Student: The target is the bacterial phosphocarrier protein HPr: MKHEQTFTIINRLGLHARAAAKFVTTASQFNADIHVSRDSRQVNGKSIMGVMMLAAAKGTEIEVTAEGDDAESALQAIGELIANFFGEGQ
The starting nanobody, numbered sequentially, is: EVQLLESGGGEVQPGGSLRLSCAASGFTVSDYSMSWYRQAPGKQREWVSTIMSSGIIYYAESVKGRFTISRDNAKNTLYLQMSSLRAEDTAVYYCARLDIKLSSSSKLSPDMVWGQGTLVTVKP

Structure prediction before any mutation:
Amino acid sequence: MKHEQTFTIINRLGLHARAAAKFVTTASQFNADIHVSRDSRQVNGKSIMGVMMLAAAKGTEIEVTAEGDDAESALQAIGELIANFFGEGQ
Amino acid sequence: EVQLLESGGGEVQPGGSLRLSCAASGFTVSDYSMSWYRQAPGKQREWVSTIMSSGIIYYAESVKGRFTISRDNAKNTLYLQMSSLRAEDTAVYYCARLDIKLSSSSKLSPDMVWGQGTLVTVKP
């Protein structure tokens, strides 16, 4: 099944190297194909370099598409990670 | 009514250990991301650790390897096992529940529910 959700980046430093690594680590725990879009640019959600290239600062919207049997669980986990400031506390 | 009640704080020597508990009522702990925060005198509240509803765990760099977050779903309780305690760990420790709402068309709208705090003092 294909699921899509828009998220706003809320952590102070945005989707920088450490946050991107955590995004990828979380996404990689799921079998679903995961892609992340900002504007017209789409990247592989399981690629640290791809996710970093989005350059998503605080306040930026990203679209995450997950496709597979665990797609809904993947989006839930990603949403929780983002809402928890990528484990950075702010 | 949603409530979080921390306990287990106290005085401890450097290198010592403590286990903090956070008894939750009004909701099921495993359905939410649960976190520990701490606030030292004169400092801003800082994040310590989170266990997500999925079971994924994160730690602040300053506590990684020394603190362990866990939950006991049967007791509806969140824990923080602290070891190798240092003077800089002295703080009031707070339990927190993250509320989020996901939808196909809208942004996250996160809220936090806080406990009262429990004081941990690491003697010099």
């Amino acid at each position: 099944m294909k699921h899509e959700q828009t998220f706003t980046i809320i952590n102070r430093l945005g989707l920088h190297a450490r946050a991107a690594a955590k995004f990828v680590t979380t996404a990689s725990q799921f079998n679903a194909d995961i892609h992340v879009s900002r504007d017209s640019r789409q990247v592989n959600g399981k690629s640290i370099m791809g996710v970093m290239m989005l350059a998503a600062a605080k306040g930026t919207e990203i679209e995450v598409t997950a496709e597979g049997d665990d797609a809904e669980s993947a989006l839930q986990a990603i949403g929780e990670l983002i809402a928890n400031f990528f484990g950075e506390g702010q | 009514e949603v409530q979080l009640l921390e306990s287990g704080g106290g005085e401890v020597q450097p290198g010592g250990s403590l286990r903090l508990s956070c008894a939750a009522s009004g909701f099921t702990v495993s359905d939410y991301s649960m976190s520990w925060y701490r606030q030292a005198p004169g400092k801003q509240r800082e994040w310590v650790s989170t266990i997500m509803s999925s079971g994924i765990i994160y730690y602040a760099e300053s506590v990684k390897g020394r603190f362990t977050i866990s939950r006991d779903n049967a007791k509806n309780t969140l824990y923080l096992q602290m070891s190798s305690l240092r003077a800089e760990d002295t703080a009031v420790y707070y339990c927190a529940r993250l509320d989020i709402k996901l939808s196909s068309s809208s942004k996250l709208s996160p809220d936090m529910v806080w406990g009262q705090g429990t004081l941990v003092t690491v003697k010099p």
How does it sit?

Tutor: All structures and outcomes here are computed, not measured, so real binding may differ. The binder's Ser33 and Ser53 hydrogen-bond to Glu80 on a target helix, with Met52, Leu98 and Ile100 packed nearby. CDR2 also reaches the helix bearing target Thr26, CDR3 extends to the strand carrying target Gln5 and Phe7, and framework Trp47 meets HPr's tail.

Student: In CDR3, Ile100 rests against target Gly79 and Glu80. What does Ile100Asn do?

Tutor: Predicted binding is about level, so the starting design remains our baseline. Asparagine still touches Glu80, and new contacts elsewhere may offset those lost.

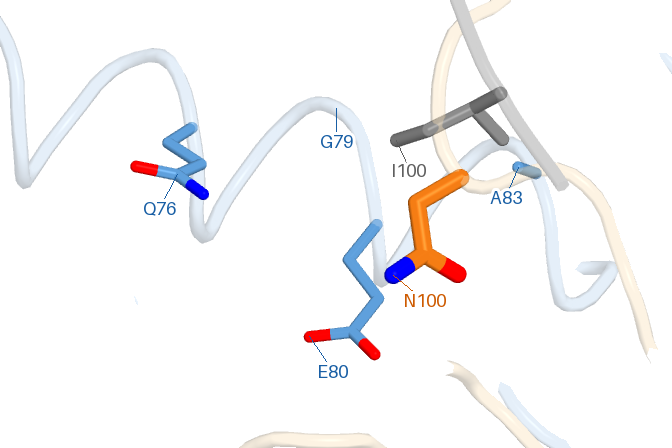
Ile100Asn, with the old side chain gray, the new one orange, and target residues including Gly79 and Glu80 blue. Here and below, any dashes link polar atoms that lie close in one sampled model; the discussion ignores those that don't recur across predictions.

Student: Leu98 contacts target Ala83, and Ser104 grazes target Gln5. What about Leu98Tyr with Ser104Lys?

Tutor: That variant ranks lower and has no reliable pose. Tyrosine may crowd the helix, but either swap could be responsible.

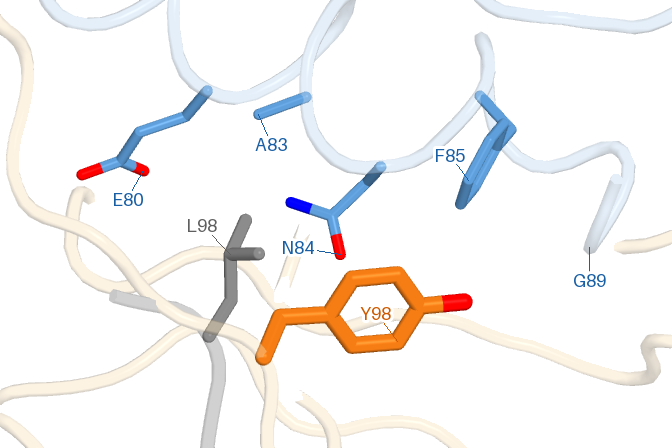
Leu98Tyr near target Ala83 and Asn84.

Student: CDR2's Met52 lies against target Ala77, Glu80 and Leu81. And Met52Leu?

Tutor: Predicted binding is stronger, making this the baseline. Leucine keeps the Glu80 contact, while binder Ser106 gains target Thr6. A shorter, less flexible hydrophobic side chain may fit the helix more neatly.

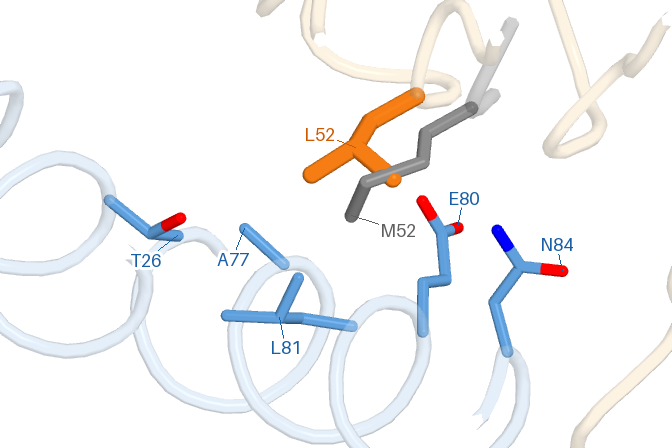
Met52Leu beside target Ala77, Glu80 and Leu81.

Student: Ser53 hydrogen-bonds to target Glu80 through both backbone and side chain. How does Ser53Asn fare?

Tutor: It is far less likely to bind, by the model, and cannot be placed confidently. The small hydroxyl probably meets the carboxylate at a distance the longer amide cannot match.

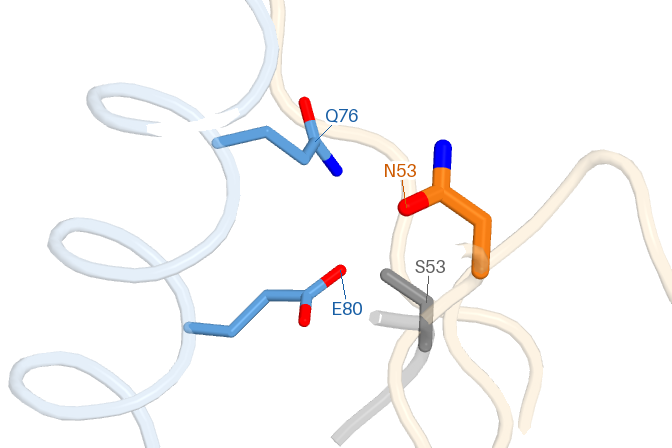
Ser53Asn with target Gln76 and Glu80.

Student: Thr50 brushes target Asn84, Leu52 touches target Glu80, and Ser105 has no regular partner. What of Thr50Tyr, Leu52Gln and Ser105His together?

Tutor: The variant ranks far lower. Tyr50 meets target Leu81 and Asn84, and Gln52 hydrogen-bonds to target Ala77's backbone, though the Thr6 contact goes. These contacts don't explain so large a drop.

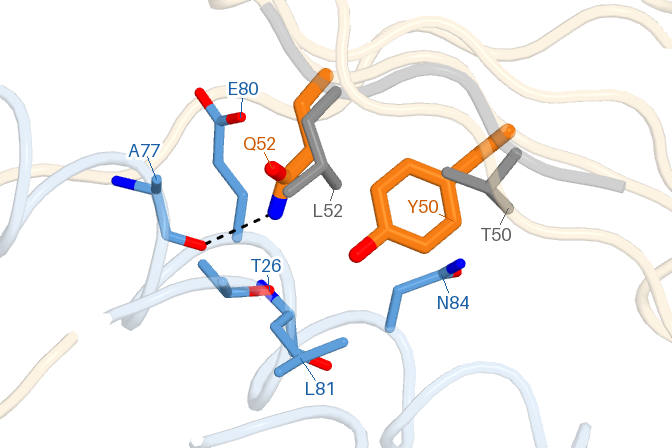
Leu52Gln and Thr50Tyr near target Ala77, Leu81 and Asn84.

Student: Leu52 and Ile100 both touch target Glu80. Suppose we combine Leu52Asp and Ile100Trp?

Tutor: Predicted binding is much weaker, with no dependable pose. Aspartate could repel Glu80, and tryptophan could be too bulky against the helix.

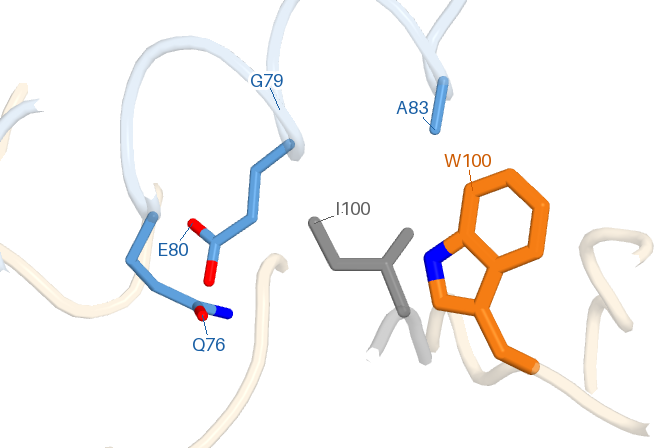
Ile100Trp near target Gly79 and Glu80, with the variant overlaid on the earlier pose.

Student: Ser33 also leans on target Glu80. What about Ser33Thr with Ile100Leu?

Tutor: This is a far poorer predicted binder, and its placement is uncertain. Both swaps look conservative, so at least one position seems sensitive to side-chain shape.

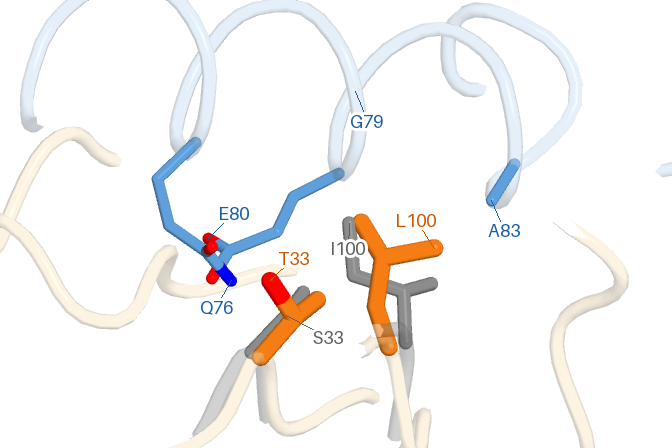
Ile100Leu and Ser33Thr around target Gly79 and Glu80.

Student: Ser35 skims target Asn84, Leu52 meets target Glu80, and Ser105 lacks a steady contact. And Ser35His, Leu52Asp and Ser105Glu?

Tutor: The variant is predicted to bind far worse, and no convincing pose emerges. Both Asp52 variants fare badly, consistent with repulsion from Glu80, though neither isolates that swap.

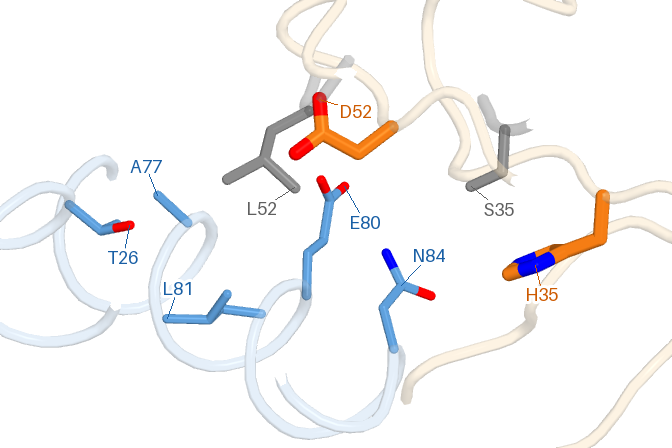
Leu52Asp and Ser35His near target Glu80 and Asn84.

Student: Ile56 covers target Thr26 and Gln29, while Ser103's backbone hydrogen-bonds to target Gln5. What do Ile56Gln and Ser103Thr do?

Tutor: They weaken predicted binding. Gln56 hydrogen-bonds to Thr26, but binder Tyr58 loses its bond there, and Thr103 hardly reaches Gln5. The new bond may not repay those lost.

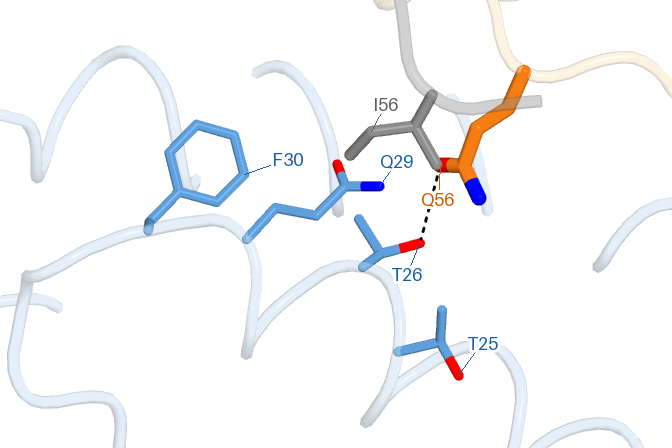
Ile56Gln beside target Thr26 and Gln29.

Student: Ile100 sits on target Gly79 and Glu80, Ser103 bonds to target Gln5, and Ser109 has no lasting contact. How about Ile100Leu, Ser103Arg and Ser109Thr?

Tutor: This ranks higher, and all three enter the baseline. Leu100 keeps both helix contacts, Arg103 forms a salt bridge with target Glu72, Thr109 stays free, and binder Pro110 gains target Ala83. The charge pairing may help, though no swap is isolated. Since leucine is tolerated here, Ser33Thr becomes the likelier culprit earlier.

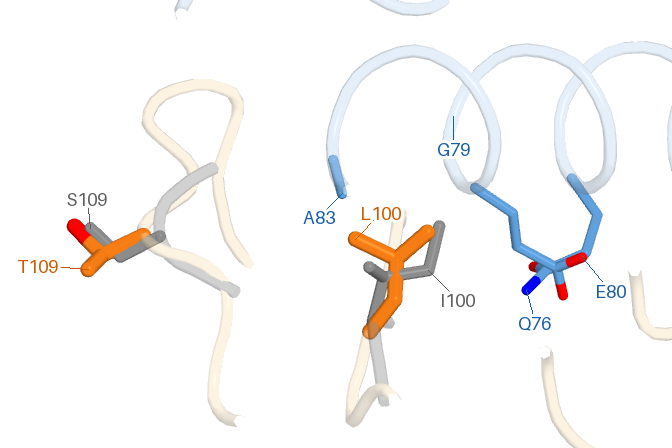
Ile100Leu and Ser109Thr, with target Gly79, Glu80 and Ala83.

Student: Ser33 now touches target Glu80 and hydrogen-bonds to target Asn84. What happens with Ser33Asp?

Tutor: Predicted binding is far weaker, leaving no trustworthy pose. A negative charge beside Glu80 is probably unwelcome, and the threonine variant suggests that space is tight too.

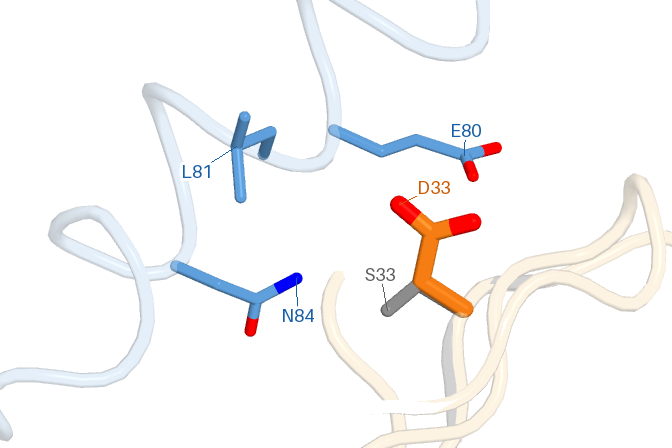
Ser33Asp near target Glu80 and Asn84, with the variant overlaid on the earlier pose.

Student: Ser105 just reaches target Gln5, and Ser106 rests on target Thr6. What about Ser105Tyr with Ser106Asn?

Tutor: That is a poorer predicted binder. Tyr105 finds target Ala83, but Asn106 only brushes target Thr6 and Thr8, and Arg103 loses its salt bridge. The loop may shift unfavorably along the strand.

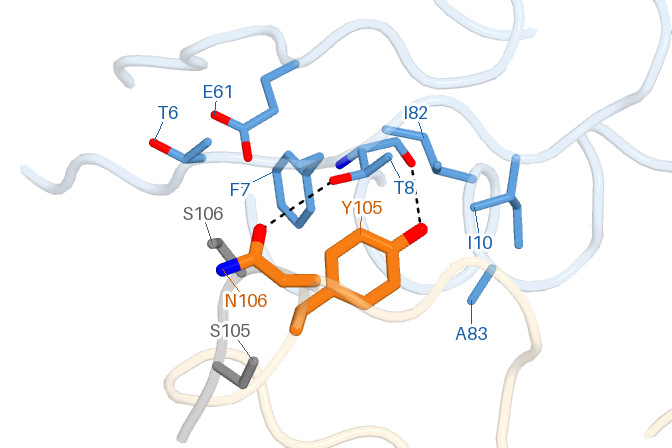
Ser105Tyr and Ser106Asn with target Thr6, Thr8 and Ala83.

Student: Leu102 nestles among target Phe7, Leu75 and Gln76, its backbone bonding to Gln5. And Leu102Phe?

Tutor: It ranks lower. Phenylalanine retains only a glancing contact with Gln5, and Arg103's salt bridge disappears. The rigid ring probably cannot fit leucine's niche.

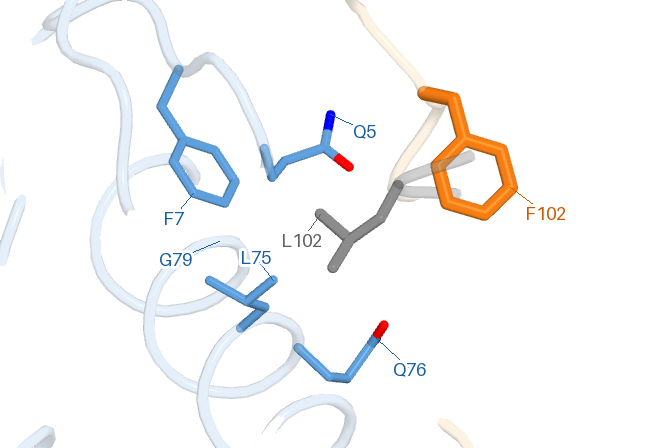
Leu102Phe near target Gln5, Phe7 and Leu75.

Student: Ser104 has no stable partner, while Ser106 touches target Thr6. What do Ser104Pro and Ser106Gln do?

Tutor: The variant is predicted to bind better and becomes the baseline. Pro104 grazes target Glu4 and Gln5. The backbones of Gln106 and Arg103 hydrogen-bond to Gln5, and Leu100's to target Gln76. Proline may steady a loop shape that permits this, but either swap could contribute. The Glu72 salt bridge goes, so it appears dispensable.

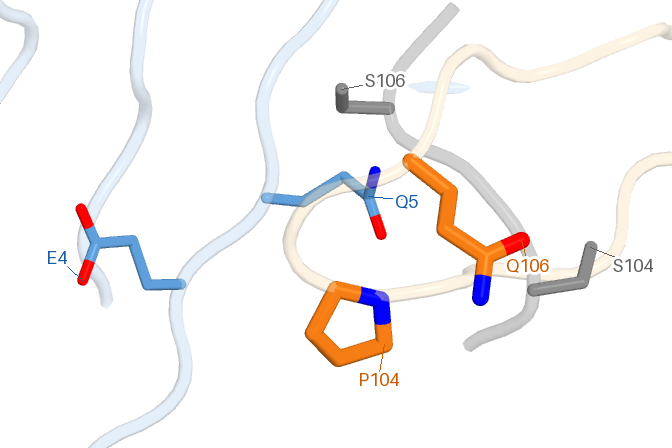
Ser106Gln and Ser104Pro beside target Glu4 and Gln5, with the old binder overlaid on the new pose.

Student: Tyr58 hydrogen-bonds to target Lys22 and Thr26 and touches Thr25 and Leu81. Binder Lys107 has no firm contact, and Leu108 lies on target Gln5 and Phe7. What of Tyr58Leu, Lys107Pro and Leu108Ala?

Tutor: Binding is less likely, by the model. Leu58 touches target Leu81 and Gly87 but lacks tyrosine's hydrogen-bonding hydroxyl. Pro107 meets target Thr6, and Ala108 keeps leucine's partners while pairing backbones with Thr6. Those gains may not cover the losses.

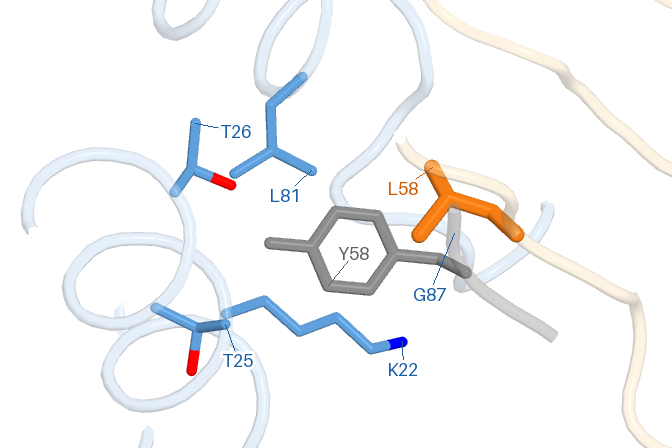
Tyr58Leu among target Lys22, Thr26 and Leu81.

Student: And just Lys107Pro and Leu108Ala, changing the free lysine and the leucine on target Gln5 and Phe7?

Tutor: This also ranks below the baseline, so Tyr58Leu cannot take sole blame. The same Thr6 contacts form, but binder Ile56 loses target Thr26, Gln29 and Phe30. Gripping the strand this way may tilt CDR2 away from their helix.

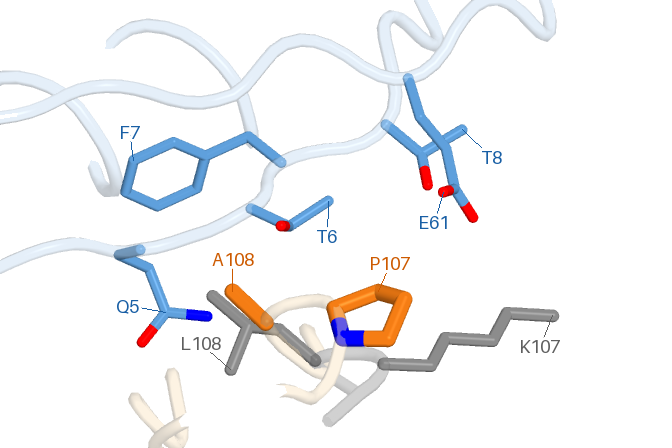
Leu108Ala and Lys107Pro along target Gln5, Thr6 and Phe7.

Student: Which design comes out best?

Tutor: The one carrying Met52Leu, Ile100Leu, Ser103Arg, Ser104Pro, Ser106Gln and Ser109Thr ranks far above the start, with a confidently predicted interface: EVQLLESGGGEVQPGGSLRLSCAASGFTVSDYSMSWYRQAPGKQREWVSTILSSGIIYYAESVKGRFTISRDNAKNTLYLQMSSLRAEDTAVYYCARLDLKLRPSQKLTPDMVWGQGTLVTVKP

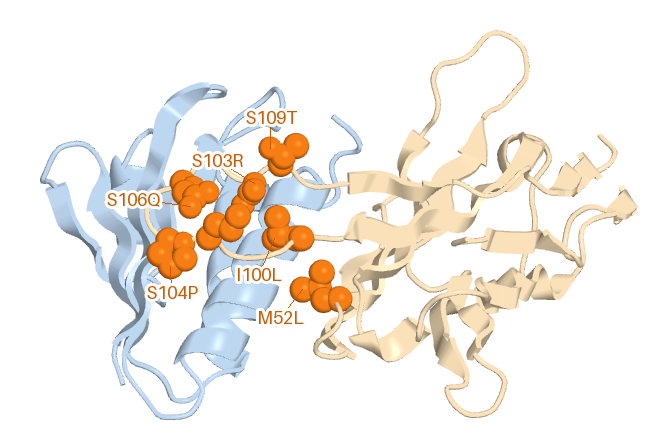
The final complex, with the target pale blue, the binder pale orange and changed side chains as orange spheres.

Student: So what does HPr want from a binder?

Tutor: Around target Glu80, the predictions favor small hydrogen-bonding serines at binder positions 33 and 53, flanked by leucines at 52, 98 and 100. They favor keeping hydrophobic Ile56 and hydrogen-bonding Tyr58 near target Thr26, and Leu102 and Leu108 against target Phe7, with a CDR3 backbone that bonds to target Gln5. They discourage acidic residues beside Glu80, larger replacements for those serines, and aromatic bulk at 102, possibly also at 98 and 100. Added contacts alone do not ensure stronger predicted binding, especially when existing ones are displaced.